A binder for this site on 40S ribosomal protein S12 from Spiruromorpha faced a mixed chemical problem: leucine, methionine and alanine side chains on the target's helices lay among acidic and basic groups. Covering the greasy surface meant also accommodating the charges beside it. Nothing was measured at the bench, and every structure and outcome here came from a prediction model.

Target sequence: MEAGGDETQVQVPPAETTAAAADEKLDVKTALRRALKSAIVMDGVAKGLHEAAKALDKRQAYFCVLAENCDEPMYAKLVEALCSEHQIPLIRIKDKKQLGEWIGLCKYDKEGKARKVVGCSCVVVRDYGQDDAARAFLQEYFDSQKKS

Starting minibinder: SRLMRMLEELLELMEEAKKYSSPTLRRIIRTMIRLFRESVRQYMRGELSDREIRRHRRWFRRDLMEFLRQEYEEALRTGGNPEFQRFYEELNN

Predicted complex (target, then binder):
């Protein structure tokens, strides 16, 4: 019935379909976790304020993550100012320990559980790595945020 | 007052550090100066207490010194920027 252009969209690469079929609902938090994992494989994450600030200034940044439960408000204020000055997307999460775990600032016991998690208040992604679905989701998310 | 002198001294330290810092660090310090000046303006308008502006000064100074320390360690590792090295060494005696 409705032929034409629908056939072209049906031929969209399986990777997008596979990501949806993984029963993992891709939302901002999930895309962020996957993008950070992918970026770490490429050594593409600047961890902590001082590495992050330098990456932001050198324009080697795709986006920045800031934890809302940072106990140092001037720290967060500096990160926010640098992101604004360089027009780098900033995404906030609630828990610095979750960020630390996602970027591997922890030890893993024999059972694979994270232990001794060190909180991280700020990271910058310099290289997305190879998770195209997570990257595409985050890029669309950041584009939608720029209008407001 | 002594408090106002302490605030002015941090601004002067930031300006001096900027002169010797790499282009990257210089731009970061410029942002810190702008933010700290806003804190000082808030204090002068009565929006921050003496305790609060002292806390802001302490945080900005700590972050500045950590940035300078990291740049110093990089300069030692690479053998570069002898003017910055001398500045940092004089600063810490």
């Amino acid at each position: 019935m409705e032929a034409g252009g629908d056939e072209t969209q049906v031929q969209v690469p399986p990777a997008e379909t596979t990501a949806a079929a993984a029963d993992e609902k891709l939302d901002v938090k999930t895309a962020l976790r996957r993008a950070l994992k992918s970026a770490i494989v490429m050594d593409g994450v600047a961890k902590g304020l001082h590495e992050a600030a330098k990456a932001l200034d050198k324009r080697q940044a795709y986006f920045c993550v800031l934890a809302e439960n940072c106990d140092e408000p001037m720290y967060a204020k500096l990160v926010e100012a640098l992101c604004s000055e360089h027009q780098i997307p900033l995404i906030r999460i609630k828990d610095k320990k979750q960020l630390g775990e996602w970027i591997g600032l922890c030890k893993y016991d024999k059972e694979g559980k994270a232990r001794k998690v060190v909180g991280c208040s700020c990271v910058v992604v310099r290289d997305y790595g190879q998770d195209d679905a997570a990257r595409a989701f985050l890029q669309e998310y950041f584009d939608s945020q720029k209008k407001s | 007052s002594r408090l106002m002198r302490m605030l002015e001294e941090l601004l002067e330290l930031m300006e001096e550090a900027k002169k010797y810092s790499s282009p990257t660090l210089r731009r970061i310090i410029r942002t810190m100066i702008r933010l700290f000046r806003e804190s000082v303006r808030q204090y002068m308008r009565g929006e921050l207490s003496d305790r609060e502006i002292r806390r802001h000064r302490r945080w900005f100074r700590r972050d500045l010194m950590e940035f300078l320390r990291q740049e110093y360690e990089e300069a030692l590792r690479t053998g570069g920027n002898p003017e910055f090295q001398r500045f940092y060494e004089e600063l810490n005696n």

The binder met the target through its second and third helices. Each mutant was built on the baseline, the best design up to that point, and compared with it. Edited positions always belong to the binder.

The first mutant combined L to V at position 35 with F to H at position 67. L35 had rested on target K77, L78 and A81, and F67 on target H50, A53 and L78. Predicted binding weakened sharply, and the edits were dropped. V35 reached only K77 and H67 just grazed H50, so the loss of nonpolar cover over L78 was a likely cause.

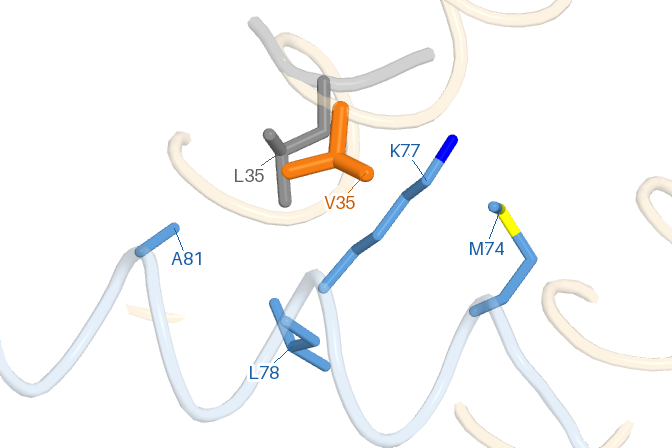
L to V at position 35 near target M74, K77, L78 and A81, with the old side chain gray, the new one orange and target residues blue. Here and below, any dashes link polar atoms that lie close in one sampled model; the text goes by what most predictions agree on, which may be fewer bonds.

Next came R to K at position 62, E to D at position 66 and F to Y at position 67. R62 had paired with target E72, E66 had touched target H50, and F67 had covered the patch beside it. The modelled hold was much looser, and the baseline stood. No reliable pose emerged, so these conservative-looking edits could not be separated.

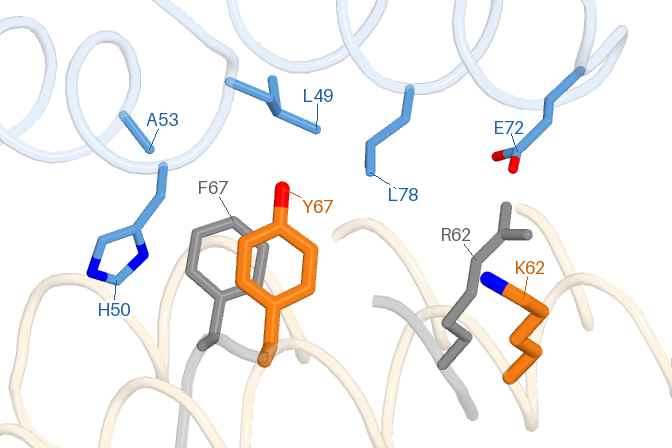
F to Y at position 67 and R to K at position 62, with target L49, H50, A53, E72 and L78.

Another mutant had L to F at position 35 and E to L at position 71, replacing the leucine over target L78 and a glutamate that only brushed target K54. Computed affinity fell far below the baseline's. The model could not place this binder with confidence; perhaps the ring was too bulky for the leucine's space.

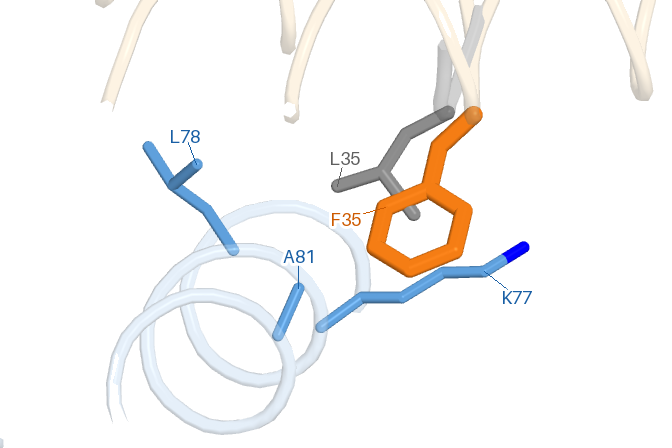
L to F at position 35, overlaid on the baseline's pose, with target K77, L78 and A81.

T to H at position 24 came with M to R at position 44 and D to E at position 63. T24 had touched target K54 and K58 and hydrogen-bonded to D57, M44 had no steady partner, and D63 had sat near the like charge of target E72. The model suggested much higher affinity, and this mutant became the baseline. H24 kept the bond to D57, and R44 stayed off the target. E63 reached target L49 and hydrogen-bonded to H50, while binder R55 took over from R62 as the partner of E72. Trading repulsion for a hydrogen bond plausibly helped, though no edit was tested alone.

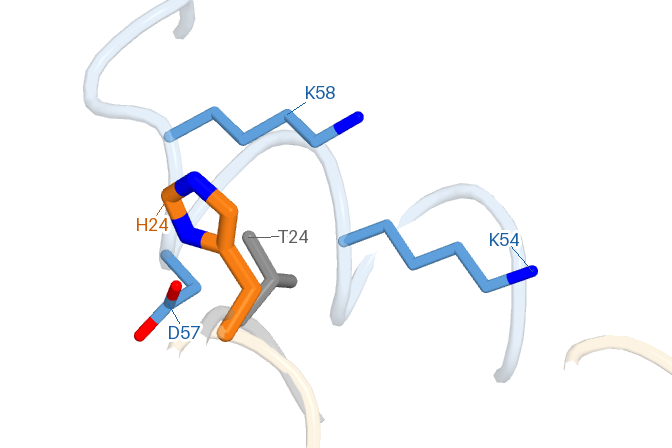
T to H at position 24, with target K54, D57 and K58.

R to Q at position 55 was paired with R to Q at position 62. R55 had formed a salt bridge with target E72 and bonded to the backbone of D71, whereas R62 now only skimmed E72. Predicted binding was essentially unchanged, and the baseline was kept. Q55 made glancing contact and Q62 nothing steady, suggesting that polar links to this target loop added little.

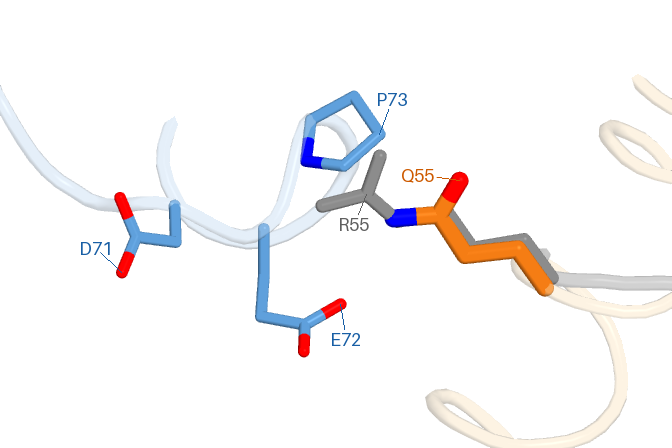
R to Q at position 55, with target D71, E72 and P73.

I to Y at position 28 and L to Y at position 35 replaced side chains lying on target A53, K54 and D57 and on target L78 and A81, respectively. The computed grip loosened greatly, and neither edit was kept. There was no trustworthy pose to inspect, but large rings may have crowded the helices apart.

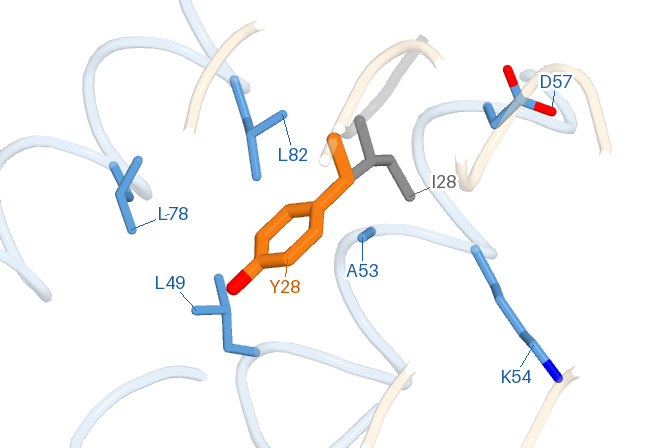
I to Y at position 28, with target L49, A53, K54, D57, L78 and L82.

The next mutant carried R to Y at position 27, F to I at position 60 and E to L at position 63. R27 had formed a salt bridge with target D57, F60 had touched target M74, and E63 had bonded to target H50. Predicted affinity decreased steeply, leaving the baseline in place. The binder shifted, with Y27 on target L82 and E85, L63 on Y75 and I60 still on M74. Losing the polar links to D57 and H50 may have let it slide.

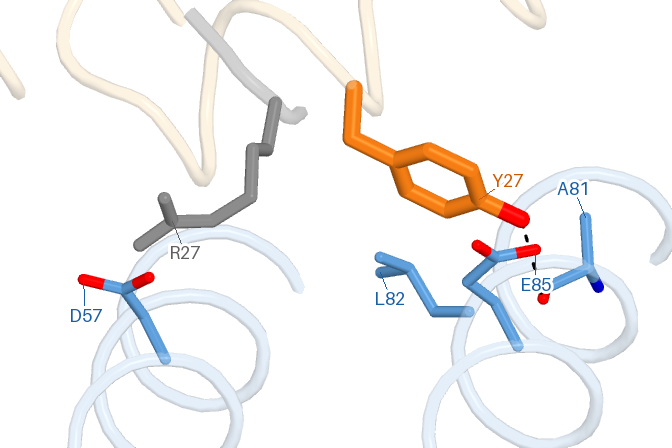
R to Y at position 27, with target D57, A81, L82 and E85.

L to E at position 35 and E to G at position 63 removed the side chains that met target L78 and A81 and target L49 and H50. The model put affinity far lower and found no dependable pose, so the baseline stayed. A charge against nonpolar surface and a flexible glycine within a helix could each have been costly.

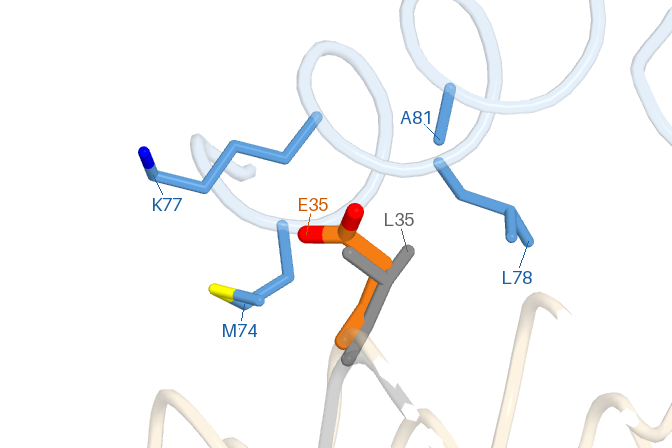
L to E at position 35, with target M74, K77, L78 and A81.

L to I at position 35 accompanied H to R at position 56 and F to P at position 60. L35 had covered target L78 and A81, and the other two had touched target M74. Binding was predicted to weaken greatly, and the mutant was set aside. All three new residues touched M74, and I35 also met K77 and L78, so the contacts explained little. Proline may have strained the third helix.

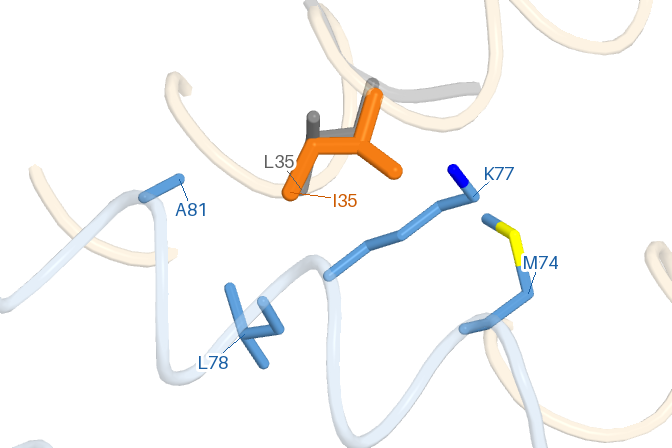
L to I at position 35, with target M74, K77, L78 and A81.

R to L at position 55 and E to N at position 63 altered the partners of target D71 and E72 and of target L49 and H50. The modelled hold was neither tighter nor looser, and the baseline was retained. L55 merely brushed target P73, while N63 preserved the L49 contact and hydrogen bonding to H50. Position 63 apparently did not need a negative charge.

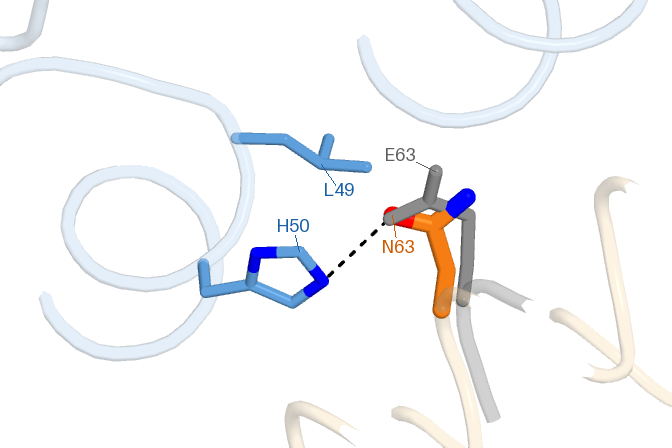
E to N at position 63, with target L49 and H50.

Another mutant joined L to Q at position 35, E to K at position 63 and F to Y at position 67. The old residues had met target L78 and A81, L49 and H50, and H50 and A53, respectively. Computed affinity dropped a long way, and the baseline held. In a displaced pose, Q35 bonded to the backbone of target K77, Y67 lay on L49, and K63 left H50. The new bond seemingly could not make up for the disturbed fit.

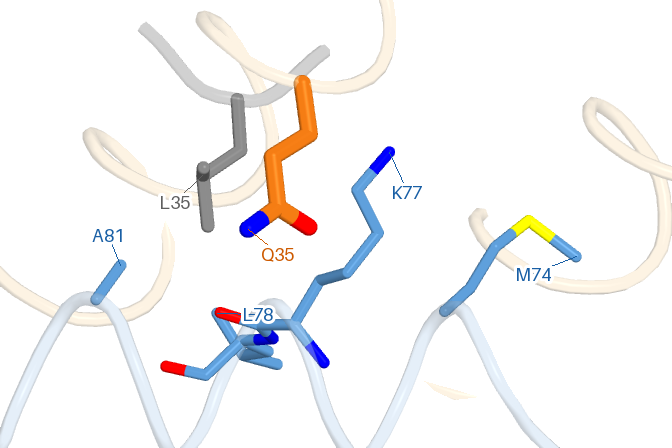
L to Q at position 35, with target M74, K77, L78 and A81.

R to S at position 26 came with H to N at position 56. R26 had no steady target contact, and H56 had leaned on target M74. The model suggested higher affinity, and both edits entered the baseline. S26 stayed clear of the target and N56 still touched M74, so the contacts did not account for the gain.

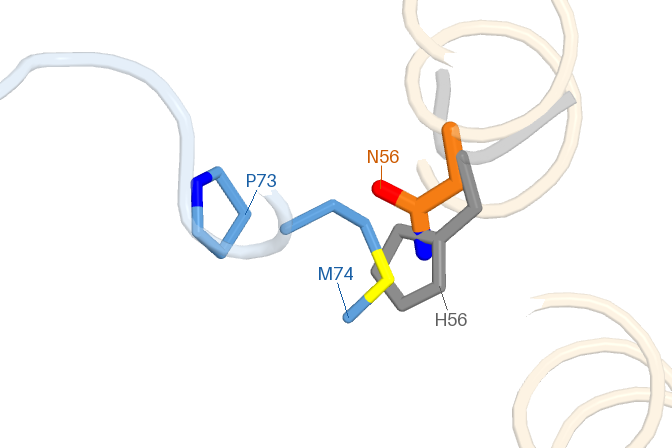
H to N at position 56, with target P73 and M74.

Then came I to P at position 28, W to F at position 59 and R to Q at position 62. I28 had touched target A53, K54 and D57, W59 had spanned target L49, E72, M74, Y75 and L78, and R62 had grazed E72. Predicted binding weakened, and the edits were discarded. P28 kept only A53, F59 lost L49, and Q62 had no steady partner. Since Q62 had been tolerated earlier, the proline or the smaller ring was the likelier cause.

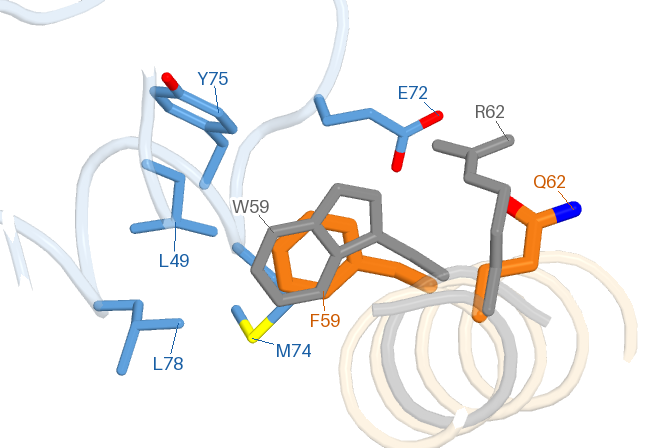
W to F at position 59 and R to Q at position 62, with target L49, E72, M74, Y75 and L78.

L to K at position 35, N to R at position 56 and E to K at position 63 replaced residues touching target K77 and L78, M74, and L49 and H50, respectively. The computed hold became much looser, and the baseline remained. K35 scarcely reached M74, R56 had no steady contact, and K63 only skimmed Y75. The lysines probably suited neither the greasy L78 surface nor the H50 site.

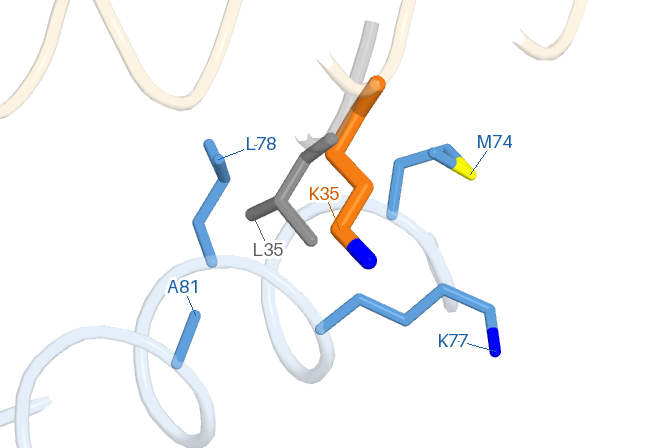
L to K at position 35, with target M74, K77, L78 and A81.

R to K at position 27 was combined with F to I at position 60 and R to E at position 62. R27 had paired with target D57, F60 had rested on target M74, and R62 had brushed target E72. Predicted affinity decreased, so none was adopted. K27 lost the salt bridge, I60 kept M74, and E62 had no steady contact. Arginine's longer reach may have mattered, as tyrosine had also left D57.

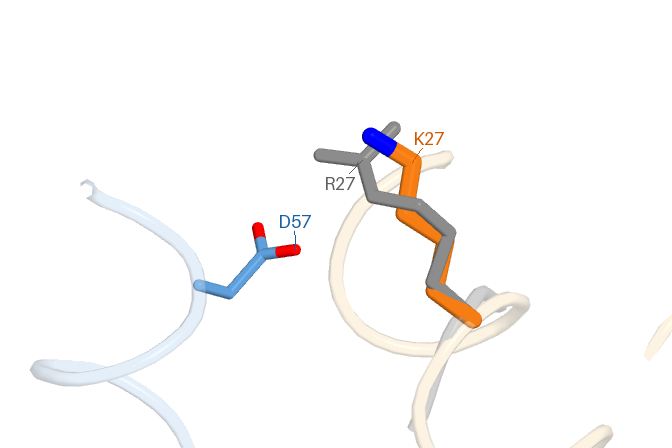
R to K at position 27, with target D57.

N to A at position 56 and E to V at position 66 changed residues lying on target M74 and H50, respectively. The model left affinity about where it was, and the baseline was kept. A56 made only faint contact and V66 still touched H50, suggesting that neither position needed a polar group.

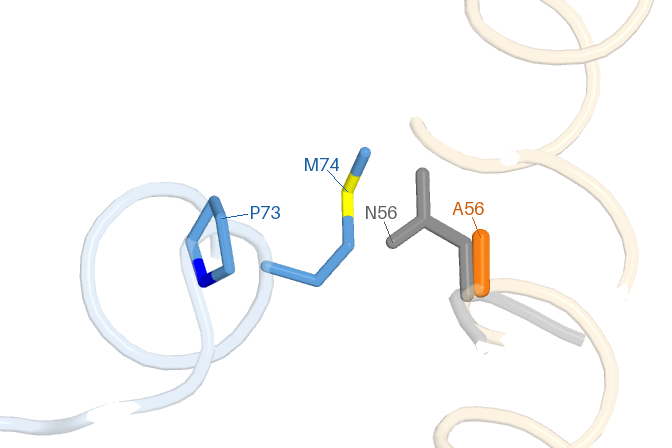
N to A at position 56, with target P73 and M74.

M to I at position 32 came with Q to E at position 70. M32 had touched target L78, and Q70 had hydrogen-bonded to target K54. Predicted binding was about the same, and the edits were not carried forward. I32 kept L78, while E70 formed a salt bridge with K54 and bonded to H50. Binder E63 lost a backbone hydrogen bond with H50, which may have offset any gain.

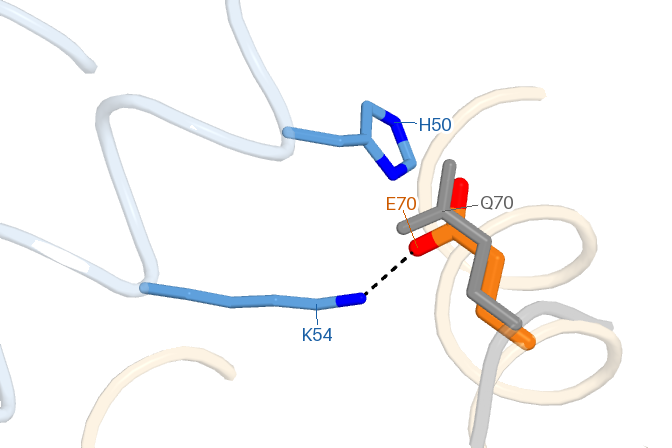
Q to E at position 70, with target H50 and K54.

The best design therefore carried T to H at position 24, R to S at 26, M to R at 44, H to N at 56 and D to E at 63. It was predicted to bind far better than the start, with a confidently modelled interface.

Final sequence: SRLMRMLEELLELMEEAKKYSSPHLSRIIRTMIRLFRESVRQYRRGELSDREIRRNRRWFRRELMEFLRQEYEEALRTGGNPEFQRFYEELNN

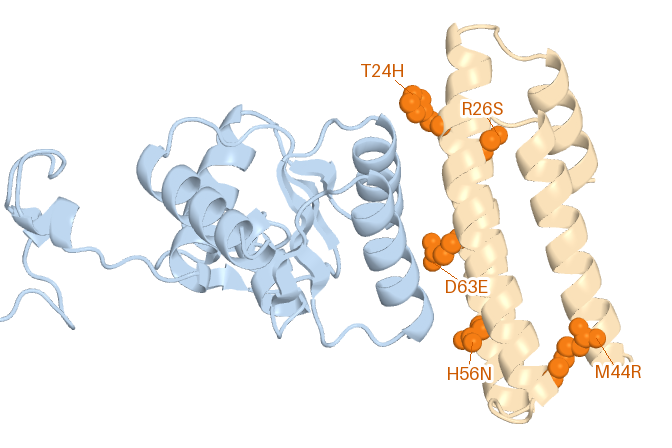
The whole final complex, with the target pale blue, the binder pale orange and side chains that differ from the start as orange spheres.

The predictions favored a nonpolar center on the binder: L35 and a hydrophobic residue at 32 over target L78, I28 against A53 and K54, W59 across L49, M74 and Y75, F60 on M74, and F67 by H50 and A53. Every mutant that replaced L35 or F67 fared far worse, though always with other edits present. Around that center, the favored design held target D57 with H24 and R27, target E85 with T31 and R34, and target H50 with a hydrogen-bonding residue at 63, either glutamate or asparagine. Positions 55, 56, 62, 66 and 70 tolerated some variation, and adding or removing salt bridges at 55 or 70 made little computed difference. The predictions argued against bulky rings or polar groups at 35, lysine, leucine or glycine at 63, losing arginine at 27, and proline in either contact helix.